Side-chain chemistry at a strand-and-helix site on an antibiotic biosynthesis monooxygenase

A strand edge offers hydrogen bonds to any backbone that aligns with it, whereas a neighbouring helix selects side chains by shape and polarity. A binder must satisfy both at once on this target, an antibiotic biosynthesis monooxygenase from an Acetobacteraceae bacterium. All structures and binding outcomes here come from prediction, and none has been measured.

Target: MKQLKSRESLSMSETKIFITATITVEPKMFASLEPVLRDCADLSQKEAACLRYEVGADVQKVGRFVLSEIWENEAGFKAHLATAHFKKLGETLKKLSGVLDVIQTTPFSTMP

Starting minibinder: MSKESLKERIKRFLSSKADDNSRVEVTPDDDGRIRVRLEEDDGDGKSSLEVSVPFSEKNYKLVLFILDFLLSS

Initially, the binder's third strand pairs with the target around Gly98, Leu100 and Val102, while its second helix lies against the target's Phe77, Leu81 and Phe86. Each step alters the best design so far.

1. Upon Ser47→Thr, Ser48→Tyr and Phe69→Asn, the complex is predicted to form more readily. Thr47 settles against the target's Lys95. Tyr48 gives up serine's backbone pairing with target Lys94 but rests on Ser97, hydrogen-bonding to it through the backbone. On the helix, Asn69 keeps target Leu81 and trades Ala82 for Phe86. The swaps cannot be credited separately, and all are carried forward.

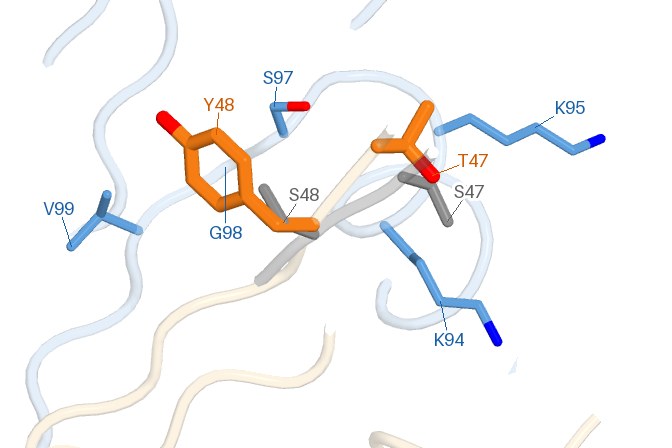
Ser48→Tyr and Ser47→Thr near target Lys94, Lys95 and Ser97, with old side chains gray, new ones orange and target residues blue. Dashes in these pictures mark polar contacts in a single prediction; the text follows the consensus of the predictions, so the two can differ.

2. Adding Arg33→Lys, Tyr48→Phe and Glu50→Pro should make binding far weaker. No reliable complex emerges. Glu50 pairs through its backbone with target Gly98 and Leu100, and proline, lacking an amide hydrogen, plausibly breaks that pairing. Arg33's hydrogen bond to the target backbone may also suffer.

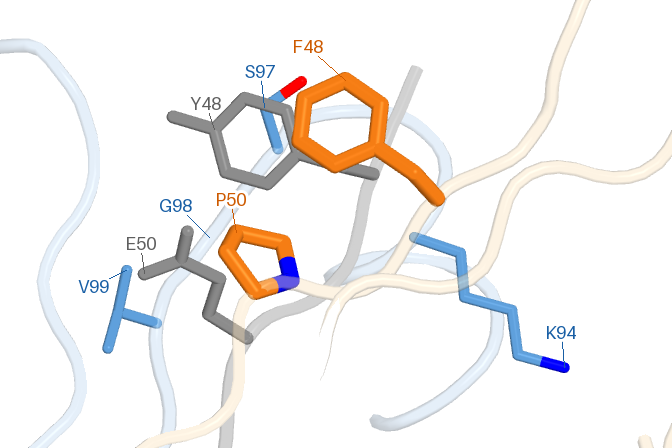
Glu50→Pro and Tyr48→Phe beside target Ser97, Gly98 and Val99.

3. With Tyr48→His and Lys58→Arg, predicted binding is weaker than for the best design so far. His48 still touches and hydrogen-bonds to target Ser97, and neither residue at loop position 58 makes a lasting contact, so the contacts leave the loss largely unexplained.

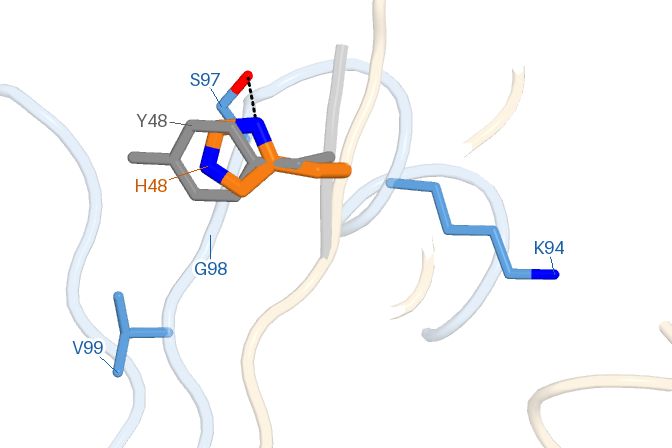
Tyr48→His beside target Ser97 and Gly98.

4. If Glu50→Gln, Ser52→Gly and Leu70→Arg are introduced, the target is expected to find the binder a far looser partner. The pose becomes uncertain. Glycine may slacken the strand that pairs with target Leu100 and Val102, while arginine brings a charge to where leucine meets the target's nonpolar Phe86 and Leu100.

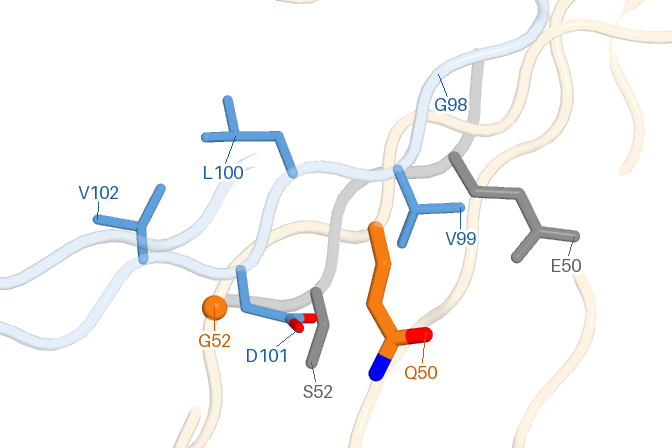
Glu50→Gln and Ser52→Gly, laid onto the earlier design's pose, along target Gly98 to Val102.

5. Against the best design so far, the variant with Arg33→Tyr, Tyr48→Gln and Leu62→Ala loses on predicted affinity. Tyr33 exchanges a hydrogen bond to the backbone of target Val102 for contact with Ile103, and Gln48 only grazes the target around Ser97. Ala62 seems too short to cover target Phe77 and Lys78 as leucine does.

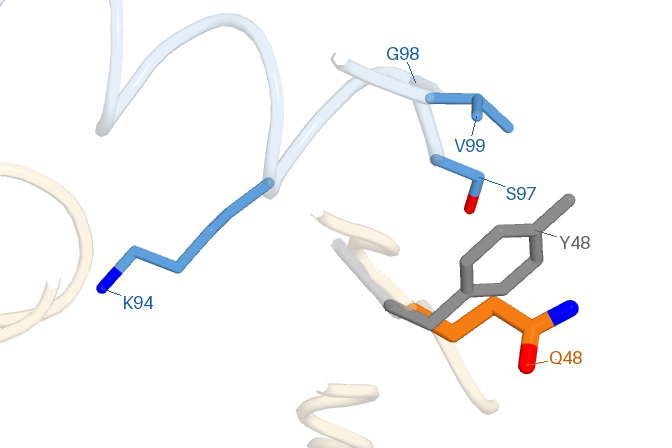
Tyr48→Gln near target Lys94, Ser97 and Gly98.

6. What Lys58→Glu and Ile66→Met produce is far tighter modelled binding. Met66 keeps target Leu81 and reaches Phe86 instead of Phe77, while the binder's Phe65, Asn69 and Leu70 gain target Ala82, Lys87 and Gly90, respectively. Flexible, unbranched methionine may seat the helix better. Glu58 merely brushes target Met12, but its charge could suit this lysine-rich site. Both swaps are kept.

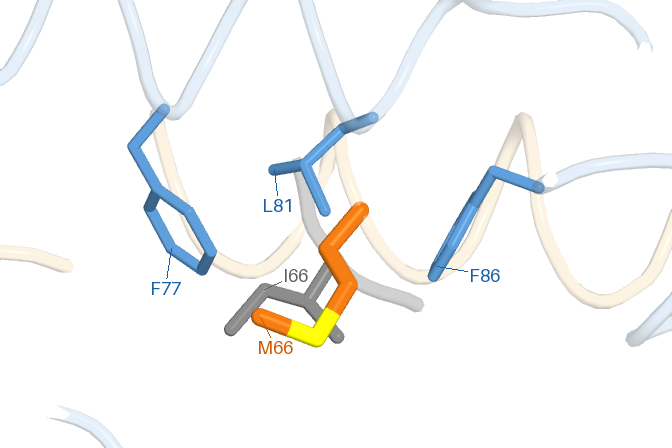
Ile66→Met among target Phe77, Leu81 and Phe86.

7. Upon Glu50→Asp, Glu58→Lys and Leu70→Ile, the complex is predicted to form far less readily. Asp50 preserves the strand pairing, but Ile70 holds target Phe86 without reaching Gly90, perhaps because it branches nearer the backbone. Lys58 restores a positive charge and has no lasting contact.

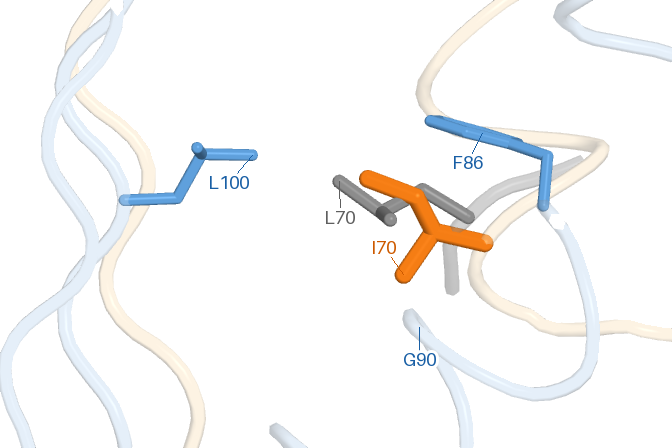
Leu70→Ile near target Phe86, Gly90 and Leu100.

8. Adding Arg33→Trp, Glu50→Asp and Glu58→Lys should weaken binding greatly. Trp33 leans on target Ile103 in place of arginine's hydrogen bond to Val102, and Asp50 pairs as before. Despite some new strand contacts, the binder's Arg35 loses its salt bridge to target Asp101, Leu38 leaves Lys94, and Val51 leaves Leu100. The bulky indole may disturb the sheet, although the charge reversal could also contribute.

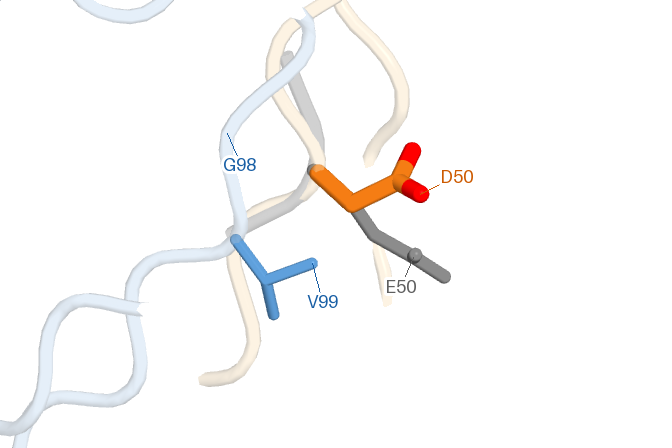
Glu50→Asp beside target Gly98 and Val99.

9. With Ile34→Leu, Glu50→Asp and Ser72→Phe, predicted binding is stronger than for the best design so far. Leu34 stays off the target, Asp50 repeats glutamate's contacts, and Phe72 only skims target Lys94. The gain may be indirect, since the binder's Pro54 and Ser73 now meet target Val102 and Lys87. All three swaps are retained, and Asp50 alone seems unlikely to explain the preceding losses.

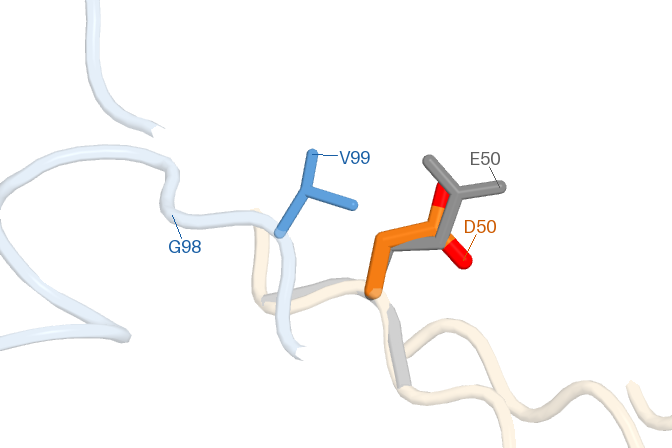
Glu50→Asp alongside target Gly98 and Val99.

10. If Glu58→Lys and Leu70→Ile are introduced, the target should find the binder a looser partner. Ile70 again misses target Gly90. The binder's Phe65 also loses target Ala82, and Met66 and Asn69 lose Phe86, suggesting a less snug helix. Lys58 just brushes target Met12, and its share of the loss cannot be separated.

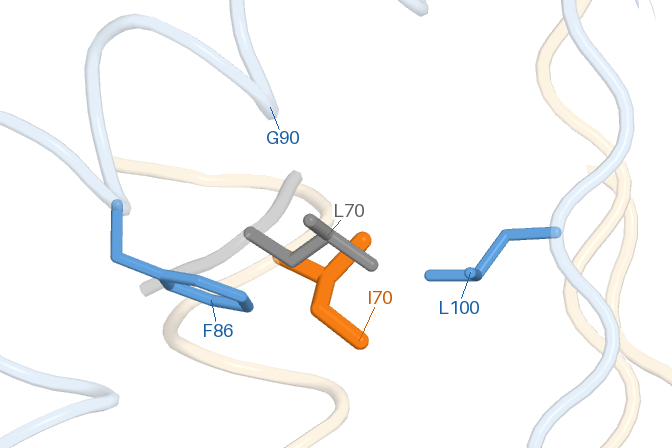
Leu70→Ile facing target Phe86, Gly90 and Leu100.

11. Against the best design so far, the variant with Phe65→Leu, Leu70→Ser and Leu71→Phe loses heavily on predicted affinity. Leu65 no longer reaches target Ala82, and small, polar Ser70 keeps Phe86 but gives up Gly90 and Leu100. Phe71 retains the backbone hydrogen bond to target Lys94, so reduced nonpolar coverage is the likelier cause.

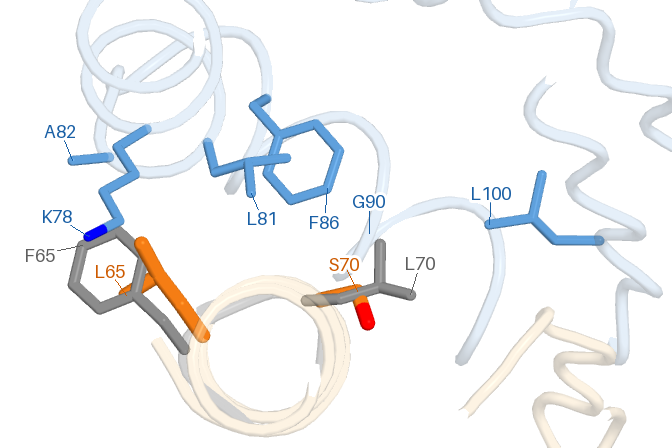
Leu70→Ser and Phe65→Leu near target Leu81, Ala82, Phe86 and Leu100.

12. What Tyr48→Ser, Leu49→Phe and Asn69→Gln produce is essentially unaltered modelled binding. Ser48 keeps the backbone hydrogen bond to target Ser97 but loses the packing there and the pairing with Gly98. Phe49 adds target Leu100 to its contacts with Leu93, Lys94 and Gly98, and Gln69 hydrogen-bonds to Lys87. Gains and losses may cancel, and the swaps are not kept.

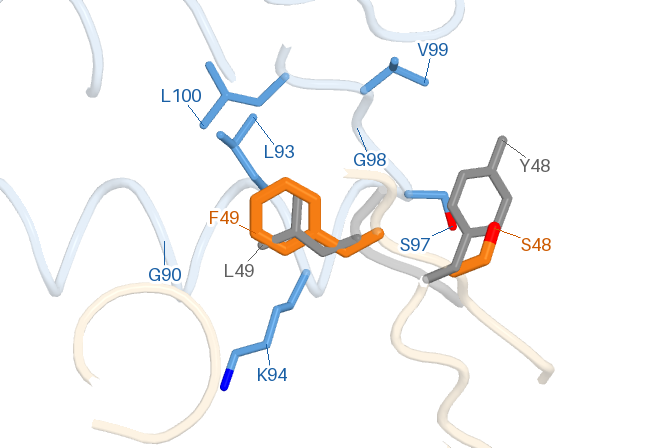
Leu49→Phe and Tyr48→Ser near target Leu93, Lys94, Ser97 and Leu100.

13. Upon Leu38→Val and Leu71→Lys, the complex is expected to form far less readily. The shorter Val38, on the second strand, loses target Lys94. Lys71 keeps its backbone hydrogen bond to that lysine but may repel it, and the binder's Leu70 slips from target Gly90 and Leu100.

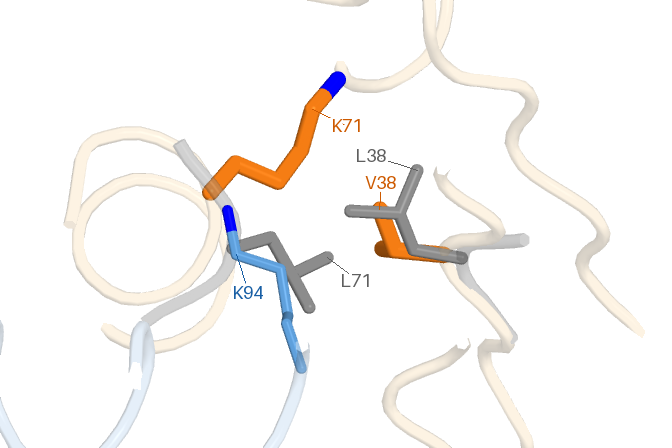
Leu71→Lys and Leu38→Val around target Lys94.

14. Adding Lys46→Glu and Tyr48→Phe should leave binding about the same. Position 46 only grazes target Ser97 with either charge, and Phe48 reproduces tyrosine's contacts with Ser97 and Gly98, suggesting that the hydroxyl is dispensable. The best design so far stands.

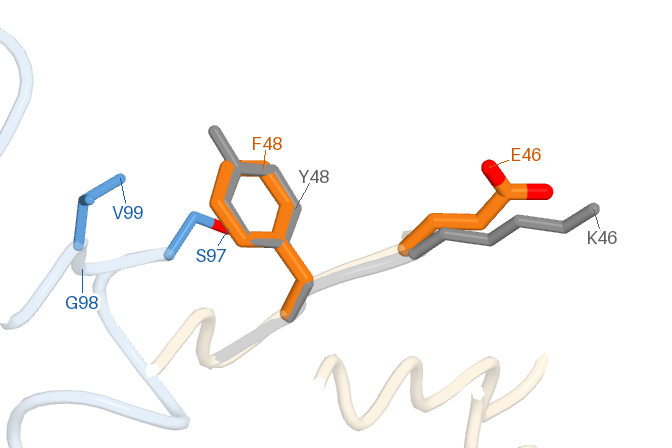
Tyr48→Phe and Lys46→Glu near target Ser97 and Gly98.

15. With Glu40→Leu, Val53→Gln and Leu62→Val, predicted binding is roughly equivalent to that of the best design so far. Leu40 still rests on target Lys94 without the salt bridge, Gln53 keeps Val102, and Val62 keeps Glu74, Phe77 and Lys78. Some contacts elsewhere lapse, including that of the binder's Leu70 with target Leu100, at little apparent cost. The swaps are set aside.

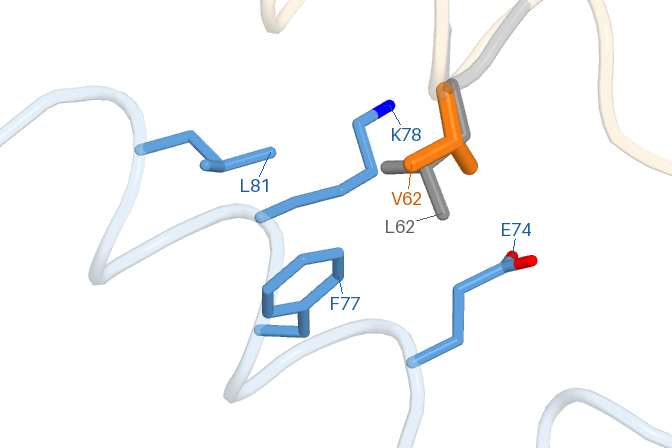
Leu62→Val beside target Glu74, Phe77 and Lys78.

16. If Arg35→Asn, Tyr48→His and Val51→Arg are introduced, the target is predicted to find the binder a far looser partner. No dependable pose results. Asparagine cannot replace arginine's salt bridge to target Asp101, and Arg51 puts a long, charged side chain where valine meets target Leu100. Either could unseat the binder.

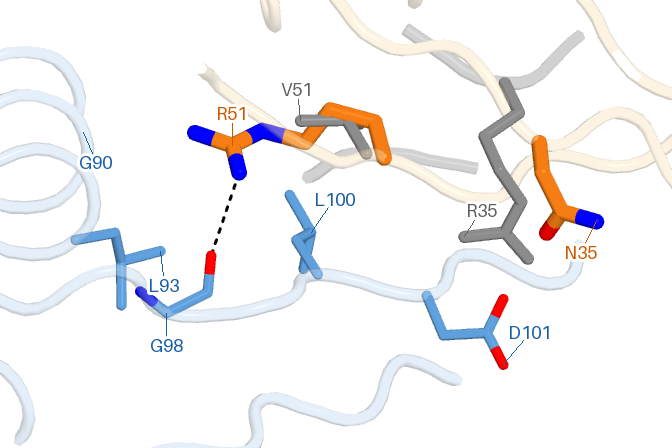
Val51→Arg and Arg35→Asn near target Leu93, Leu100 and Asp101.

The best design overall is that of step 9, which also carries the swaps of steps 1 and 6. Its modelled interface is confident, and its predicted binding far exceeds that of the starting design.

Final design: MSKESLKERIKRFLSSKADDNSRVEVTPDDDGRLRVRLEEDDGDGKTYLDVSVPFSEENYKLVLFMLDNLLFS

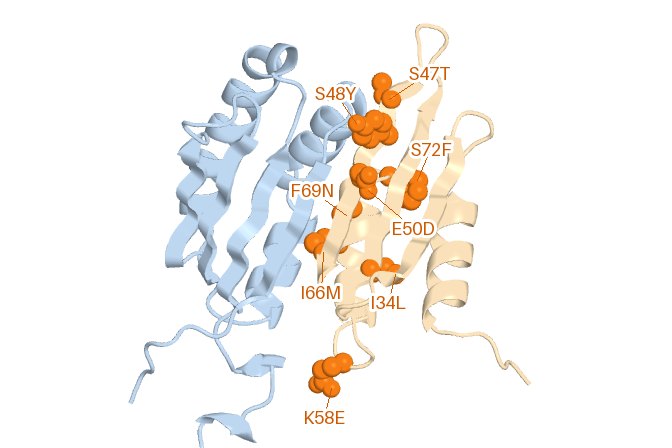
The final complex, with the target pale blue, the binder pale orange and side chains that differ from the start as orange spheres.

The predictions favor a binder whose strand pairs with target Gly98, Leu100 and Val102 through positions 48, 50 and 52. Aspartate or glutamate serves at 50, tyrosine or phenylalanine at 48, and nonpolar side chains at 49 and 51. On the adjacent strand, the favored designs keep Arg33 for the backbone of target Val102, Arg35 for Asp101 and Leu38 for Lys94. Along the helix, they cover the target surface from Phe77 to Gly90 with leucine or valine at 62, Phe65, Met66 and Leu70, with an amide side chain at 69. The salt bridge from Glu40 appears optional.

Because the swaps come in groups, the cautions are inferences. The predictions disfavor proline or glycine in the pairing strand, aromatics at 33, smaller side chains at 38 and 65, isoleucine or serine at 70, and positive charge at 51, 58, 70 or 71.